The target was a phage baseplate plug family protein from Serratia fonticola.

Target sequence: MNIREIPLTPVNQQFTISLGEKVVNMRILWRDAAGWVLDLTDETGGMLAAGLPLVPGANLLGQFRHLGINGMLVIASDVVAEEYPTQNNLGISSHLYFVEV

Starting antibody Fv: VH: EVKLVESGGGLVKLGGSLKLSCAASGFNLRSSVMSWVRQTPEKRLELVAAIILIVDYTYYPDTVKGLFTISRDNAKNTLYLQMSRLKSEDTALYYCTRGTPYSGTRPKKAYWGQGTSVTVSS VL: DIVLTQSTSSLSASLGDRVTITCRASQDVSNYLSWYQQRPDGTVKLLIYYASRLASGVPSRFSGSGSGTDYSLTITNLEQEDIATYFCQQDKWNDPTTFGGGTKLEIK

In silico complex, binder last:
């Protein structure tokens, strides 16, 4: 099993990254009441997954196994009192991990 | 302050069973990569079990797969190692270790307990 | 599995000396190599991670270097408290992680 943190900062951001064998464009936006939201597009700009809230407790890609991404995206906090990503803690005490089996 | 205290070691006969505990304080197990590392009488260090709590994934080397089981009790903030069908080769000092998931420069085994000794006699 | 070899199992030096302990991997570990100090009482402390990064609270007289398959730990101005066994450890992947055989340092 391989674990890699996807380095984030507490700002709106977009970048290209490899998730296993797939190259994707990852966009992470603050949506106020919805919190941090993730969109994934392929190399051609085709939508893979949209509107994924960054929440703890589950694989964010759990309903997207058909995309051929061989791994899990999970969010976890270093701080017990702040389990959810906030506008101030994303990439600081709240971490996005890609977990490949 | 991160602290790990192992307990439950002792003398056990060949083929016996033993359950080790690691009481953790100063951090939440749920965000950790926890492991058991043993030091043999020859002073070699060997990983014998790991658990990646963010995805509830467990790893065992082939030497102990099917014989050792890592588990935890989140309410007690305690990690366990259940050992079965013990052999003389399982005689060692058993350490509990704590790390965070790897992110380039973050260490995976930053904190170690003091160890608990297991002796398997014939 | 990646085998780590510490060719020197025991090393003797004087207070104030500089020593270098080596670790060779059977394949490239891409700087995912750590150094640990085990004191005579059995306590284990992380010294160096990612080949050259100093762990929190570790004196600057410890340093790590190397790349690929060849790595080293350097200790300058040896002090009495440095009597210990030093282990390298690779974790290029989360599993299987492996350790070197150790180098025991004694002060004359």
């Amino acid at each position: 099993m391989n674990i890699r943190e996807i380095p984030l900062t507490p700002v709106n951001q977009q970048f290209t990254i490899s998730l296993g064998e797939k190259v994707v464009n990852m966009r992470i936006l603050w949506r106020d009441a919805a919190g941090w939201v993730l969109d994934l597009t392929d190399e051609t700009g085709g939508m893979l997954a949209a509107g994924l809230p960054l929440v703890p407790g589950a694989n964010l890609l759990g309903q997207f196994r058909h995309l051929g991404i061989n791994g899990m995206l999970v969010i976890a906090s270093d701080v017990v009192a702040e389990e959810y990503p906030t506008q101030n803690n994303l990439g600081i005490s709240s971490h996005l991990y890609f977990v490949e089996v | 302050e991160v602290k790990l205290v192992e307990s439950g070691g002792g003398l056990v006969k060949l083929g016996g069973s033993l359950k080790l505990s690691c009481a953790a304080s100063g951090f939440n197990l749920r965000s950790s990569v926890m492991s058991w590392v043993r030091q043999t009488p020859e002073k070699r260090l060997e990983l014998v079990a790991a658990i990646i709590l963010i995805v509830d994934y467990t790893y065992y080397p082939d030497t102990v797969k099917g014989l050792f089981t890592i588990s935890r009790d989140n309410a007690k903030n305690t990690l366990y190692l259940q050992m079965s069908r013990l052999k003389s080769e399982d005689t060692a000092l058993y350490y509990c270790t704590r790390g965070t998931p790897y992110s380039g420069t973050r260490p995976k085994k930053a904190y170690w307990g003091q160890g608990t000794s297991v002796t398997v006699s014939s | 599995d990646i085998v780590l070899t510490q060719s020197t199992s025991s090393l003797s030096a004087s207070l104030g000396d500089r020593v270098t302990i080596t670790c060779r991997a059977s394949q490239d570990v891409s700087n995912y190599l750590s150094w640990y100090q085990q004191r005579p009482d059995g306590t284990v402390k992380l010294l160096i991670y990612y080949a050259s990064r100093l762990a929190s609270g570790v004196p600057s007289r410890f340093s790590g270097s190397g790349s690929g398959t060849d790595y080293s730990l350097t200790i300058t101005n040896l002090e009495q408290e440095d009597i210990a066994t030093y282990f390298c450890q690779q974790d290029k992947w989360n599993d299987p992680t492996t350790f070197g055989g150790g180098t025991k340092l004694e002060i004359k």

All structures and binding outcomes here were predicted by a model, not measured.

Step 1 made H:Gly99Ser/L:Val29Ile/L:Trp93Lys (H: and L: mark the binder's heavy and light chains, each numbered sequentially; target residues have no prefix). Next to the starting design, this variant was predicted to bind better and became the reference. In CDR-L3, the tryptophan had rested against Asn2, whereas the lysine only grazed Met1. Neighbouring L:Lys92 gained a backbone hydrogen bond to Asn2. The other edited positions made no steady contact, and no single edit could be credited.

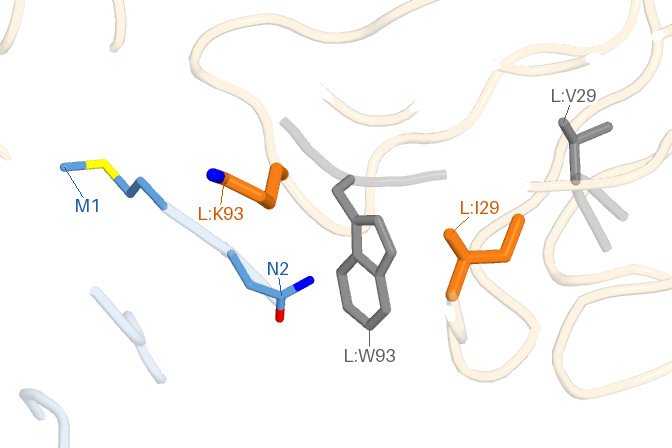
L:Trp93Lys and L:Val29Ile with Met1 and Asn2, old side chains gray, new ones orange and target residues blue. The close-ups each come from a single predicted structure, whose polar contacts are dashed; the text goes by what most predictions agree on, which may be fewer bonds.

In step 2, H:Tyr102Arg/H:Ser103Asp appeared to leave the modelled binder far worse at binding. In the reference, these CDR-H3 residues held Glu5 through backbone hydrogen bonding and packing, respectively. The variant could not be placed reliably, so no new contacts explained the loss.

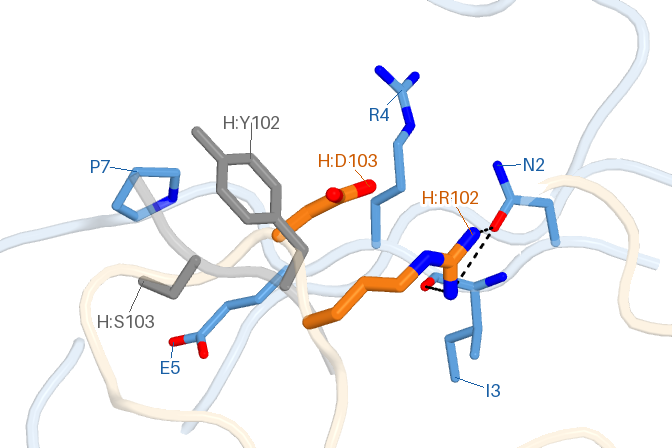
H:Tyr102Arg/H:Ser103Asp with Asn2 through Glu5 and Pro7.

In step 3, H:Gly104Asp rendered the binder stickier in the prediction and was carried forward. Neither residue touched the target steadily, but the pose shifted. H:Val33 now met Ile3, H:Ala50 met Met1 and H:Ile52 met Val99, while H:Thr105 left Pro7. Replacing a flexible glycine may have acted indirectly by reshaping CDR-H3.

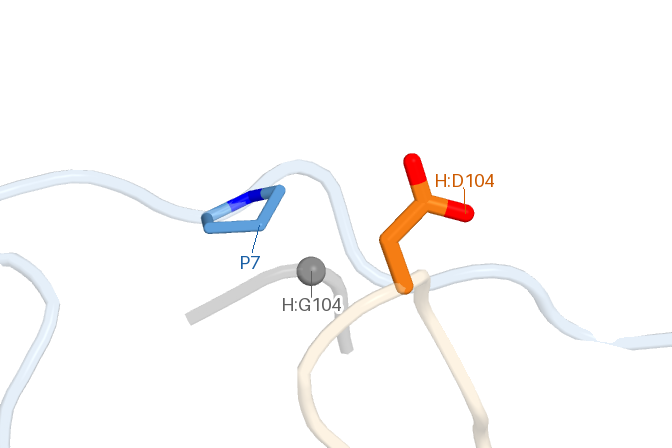
H:Gly104Asp shown with Pro7.

Step 4 tried H:Ser32Trp/H:Tyr102Trp, which was predicted to bind worse than the reference. H:Trp32 only brushed Ile3, like the serine. H:Trp102 kept the backbone bonds to Ile3 and Glu5 and added contacts with Asn2 and Arg4. However, L:Arg53 came close to Arg4 and H:Val55 left Val99, so charge repulsion and lost packing may have outweighed the gains.

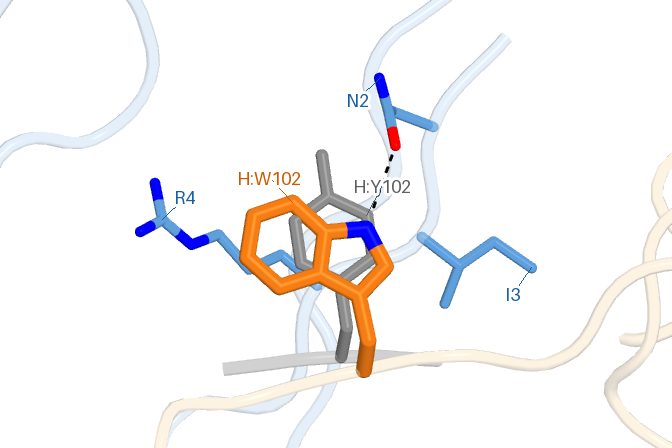
H:Tyr102Trp with Asn2, Ile3 and Arg4.

In the step 5 model, H:Tyr57Ile/H:Ser103Trp left the binder much poorer at binding. H:Trp103 spread beyond the serine's Pro7 contact to Arg4, Glu5 and Ile17. In CDR-H2, H:Ile57 kept Val101 but traded Met1 for Met72. Losing the ring against Met1, or adding bulk to CDR-H3, could have been responsible.

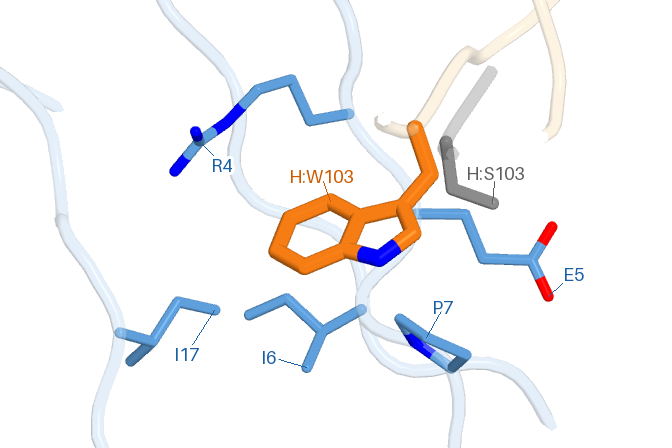
H:Ser103Trp with Arg4 through Pro7 and Ile17.

Step 6, H:Tyr57His/H:Arg106Tyr, made the binder far less sticky by prediction. H:Tyr106 lay against Glu5 and His95 but, being neutral, could not replace the arginine's salt bridge to Glu5. The smaller H:His57 lost Val101. The pose moved, and H:Ala50 and H:Tyr59 came off Met1.

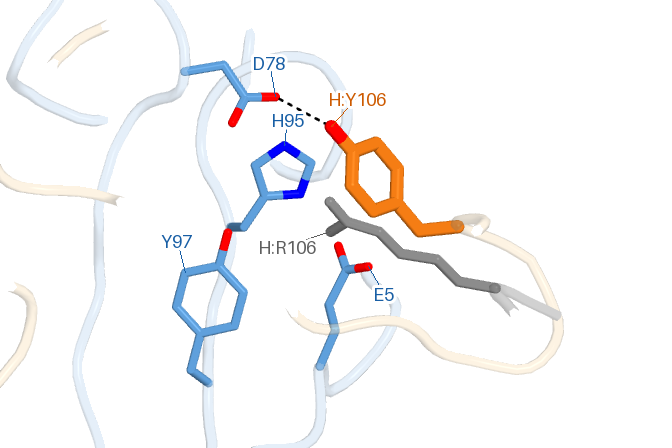
H:Arg106Tyr with Glu5, Asp78, His95 and Tyr97.

Against the reference, the H:Tyr57Glu/L:Lys93Asp variant of step 7 was computed to bind far worse. L:Lys93 had by then formed salt bridges with Glu21 and Glu100, acidic partners that would probably repel aspartate. H:Glu57 exchanged Met1 and Val101 for Met72, and the backbone bonds of H:Tyr102 disappeared.

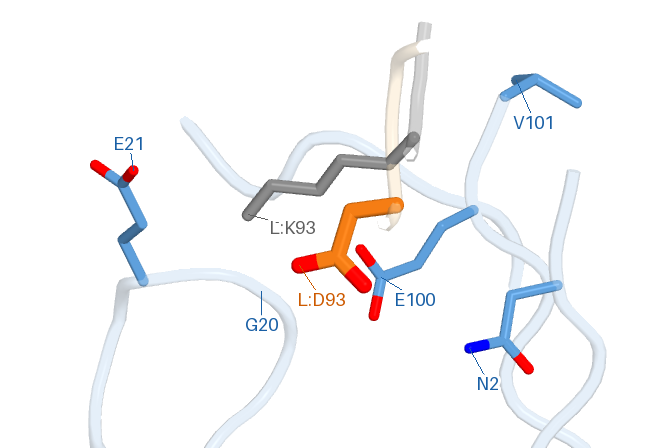
L:Lys93Asp with Asn2, Glu21, Glu100 and Val101.

In step 8, H:Tyr102Phe/H:Ser103Val appeared to weaken modelled binding greatly. The pose shifted, H:Phe102 lost the backbone pairing with Ile3 and Glu5, and H:Val103 sat on Glu5 instead of Pro7. Either the missing tyrosine hydroxyl or the branched valine may have unsettled the loop.

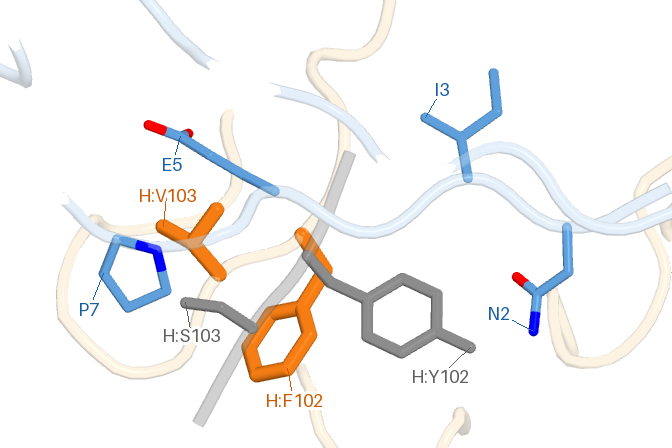
H:Tyr102Phe/H:Ser103Val with Asn2, Ile3, Glu5 and Pro7.

Step 9, H:Arg30Leu/L:Asp95Thr, was predicted to make the binder stickier, and it replaced the step 3 design as the reference. In CDR-H1, a glancing contact moved from Ala76 to Ser77, while the light-chain position still made no steady contact. The benefit was probably indirect: H:Ile54 reached Val99, H:Tyr102 settled against Ile3, and L:Tyr32 hydrogen-bonded to Glu100.

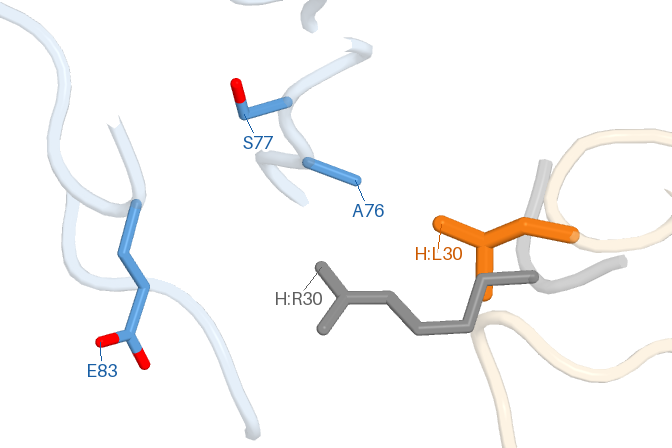
H:Arg30Leu with Ala76, Ser77 and Glu83.

Next to this reference, H:Tyr102Glu/L:Lys93Tyr in step 10 was expected to bind about equally well and was not kept. H:Glu102 lost some packing but preserved the backbone pairing and the hydrogen bond to Asn2. L:Tyr93 gave up the Glu100 salt bridge for hydrogen bonds to Glu21 and Asn70, which may have compensated.

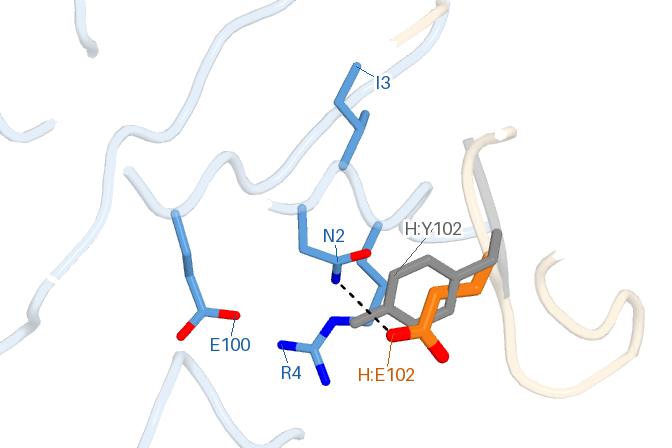
H:Tyr102Glu with Asn2, Ile3, Arg4 and Glu100.

In the step 11 model, H:Pro101Thr/L:Thr97Lys left the binder better at binding, and both edits were retained. H:Thr101 lay against Ile3 and Tyr97, as the proline had. Whereas L:Thr97 had hardly reached Met1, the longer lysine packed against it and hydrogen-bonded to the Val101 backbone. L:Asn94 also gained a hydrogen bond to Asn70. Holding both ends of the target chain plausibly helped, though neither edit was tested alone.

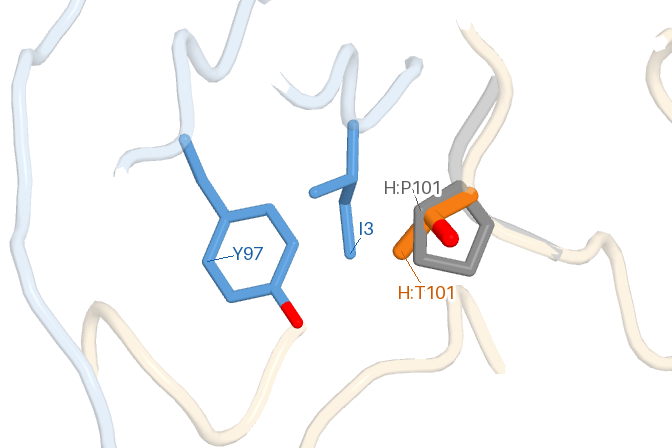
H:Pro101Thr with Ile3 and Tyr97.

Step 12, H:Ile54Tyr/H:Tyr102Gln, rendered the modelled binder much less sticky. H:Ile54 had fitted a hydrophobic patch of Ile3, Val74, Tyr97 and Val99; the larger tyrosine reached Ala76 but lost Val99. The pose shifted, and H:Gln102 made no backbone bonds. Since glutamate had preserved those bonds, crowding by H:Tyr54 may have contributed.

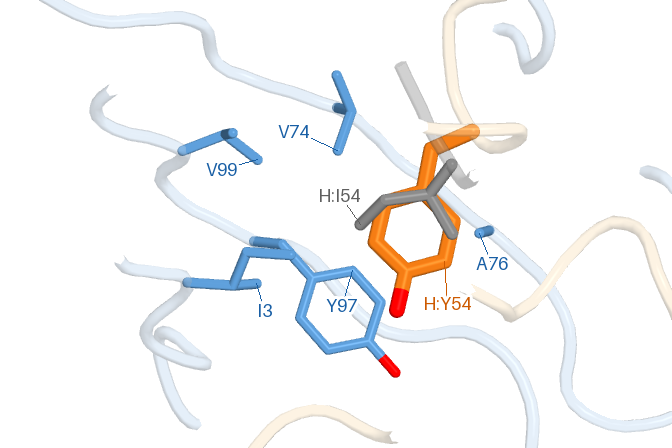
H:Ile54Tyr with Ile3, Val74, Ala76, Tyr97 and Val99.

The step 13 variant, H:Val33Pro/L:Lys93Arg, was predicted to bind far worse than the reference. H:Val33 had spanned Met1, Asn2 and Ile3, but proline touched only Ile3. L:Arg93 stayed on Asn70 yet lost the Glu100 salt bridge despite its positive charge. H:Tyr102 also let go of Asn2.

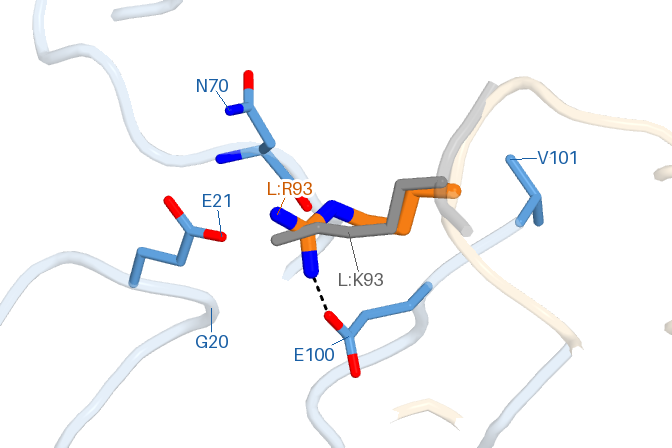
L:Lys93Arg with Glu21, Asn70, Glu100 and Val101.

In step 14, H:Ala50Val/H:Ser103Leu/L:Asn94Gly appeared to leave computed binding much weaker. H:Val50 still met Met1, and H:Leu103 moved from Pro7 to Glu5. L:Gly94 lost the asparagine's hydrogen bonds to Asn70 and the Val101 backbone, perhaps through both the missing side chain and a looser loop.

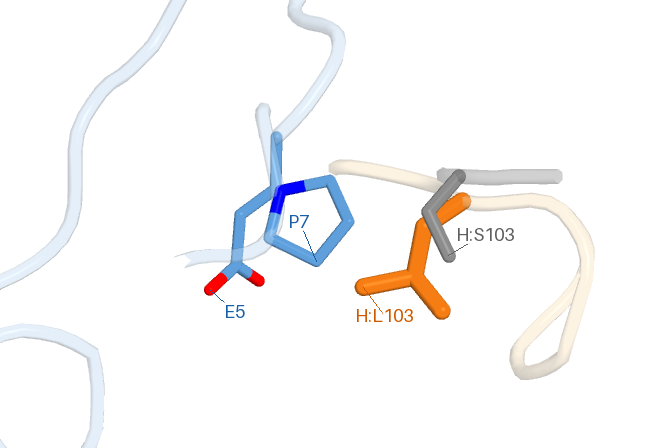
H:Ser103Leu with Glu5 and Pro7.

Step 15, H:Leu30Tyr, left predicted stickiness about the same, and the reference stood. Leucine had skimmed Ser77 and tyrosine skimmed Ala76, suggesting a rim position with little use for a ring.

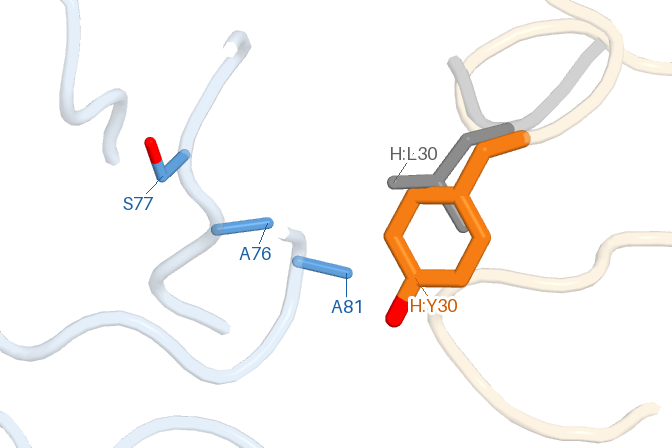
H:Leu30Tyr with Ala76, Ser77 and Ala81.

Compared with the reference, H:Tyr102Val/L:Tyr32His in step 16 was predicted to bind far worse. H:Val102 kept only faint contact with Asn2 through Glu5, without the hydrogen bonds. In CDR-L1, histidine lost the tyrosine's hold on Glu100, possibly for lack of reach. CDR-L3 also lost contacts with Met1 and Asn70.

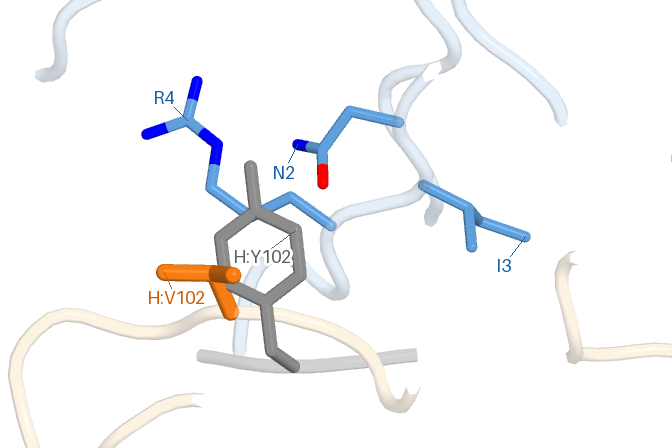
H:Tyr102Val with Asn2, Ile3 and Arg4.

In the step 17 model, L:Lys93Gln left the binder far worse at binding. The neutral glutamine lost the Glu100 salt bridge and the Asn70 packing, merely brushing Met1 and Asn2. The pose shifted and H:Val33 came away from the target's first three residues. This lone edit suggested that the lysine helped anchor the whole pose.

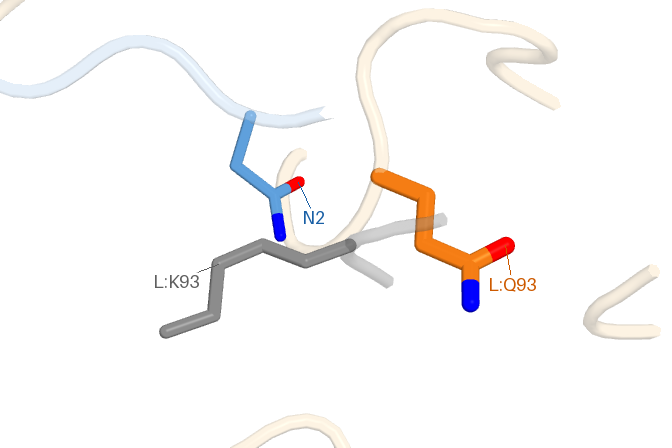
L:Lys93Gln with Asn2, the old binder laid onto the new pose.

The best design was that of step 11, predicted to bind far better than the start, with a confidently modelled interface. It carried H:Arg30Leu/H:Gly99Ser/H:Pro101Thr/H:Gly104Asp and L:Val29Ile/L:Trp93Lys/L:Asp95Thr/L:Thr97Lys.

Final design: VH: EVKLVESGGGLVKLGGSLKLSCAASGFNLLSSVMSWVRQTPEKRLELVAAIILIVDYTYYPDTVKGLFTISRDNAKNTLYLQMSRLKSEDTALYYCTRSTTYSDTRPKKAYWGQGTSVTVSS VL: DIVLTQSTSSLSASLGDRVTITCRASQDISNYLSWYQQRPDGTVKLLIYYASRLASGVPSRFSGSGSGTDYSLTITNLEQEDIATYFCQQDKKNTPKTFGGGTKLEIK

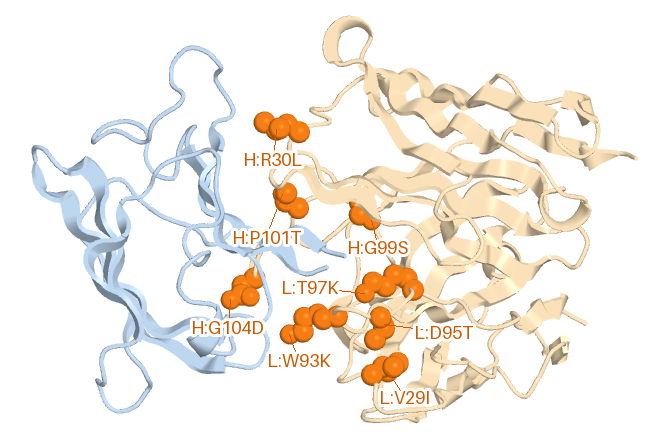
The final complex, target pale blue and binder pale orange, with side chains that differ from the start as orange spheres.

The predictions favored a binder that gripped both ends of the target chain. Compact nonpolar side chains at H:Val33, H:Ala50, H:Ile52, H:Ile54 and H:Val55, with rings at H:Tyr57 and H:Tyr59, covered Met1, Ile3 and the hydrophobic surface around Val99. H:Tyr102 paired backbones with the N-terminal strand, small H:Ser103 rested on Pro7, and positive H:Arg106 met Glu5.

On the light chain, they favored long polar side chains: L:Tyr32 and L:Lys93 for Glu100, L:Asn94 for Asn70 and Val101, and L:Lys97 for Met1 and Val101. Aspartate was preferred to glycine at H:104 even without steady contact.

The clearest edit to avoid was L:Lys93Gln, although tyrosine, which found other polar partners there, was tolerated alongside H:Glu102. The predictions also disfavored variants that broke the backbone pairing, enlarged H:Ser103 or replaced H:Tyr57, though that evidence came only from combined edits.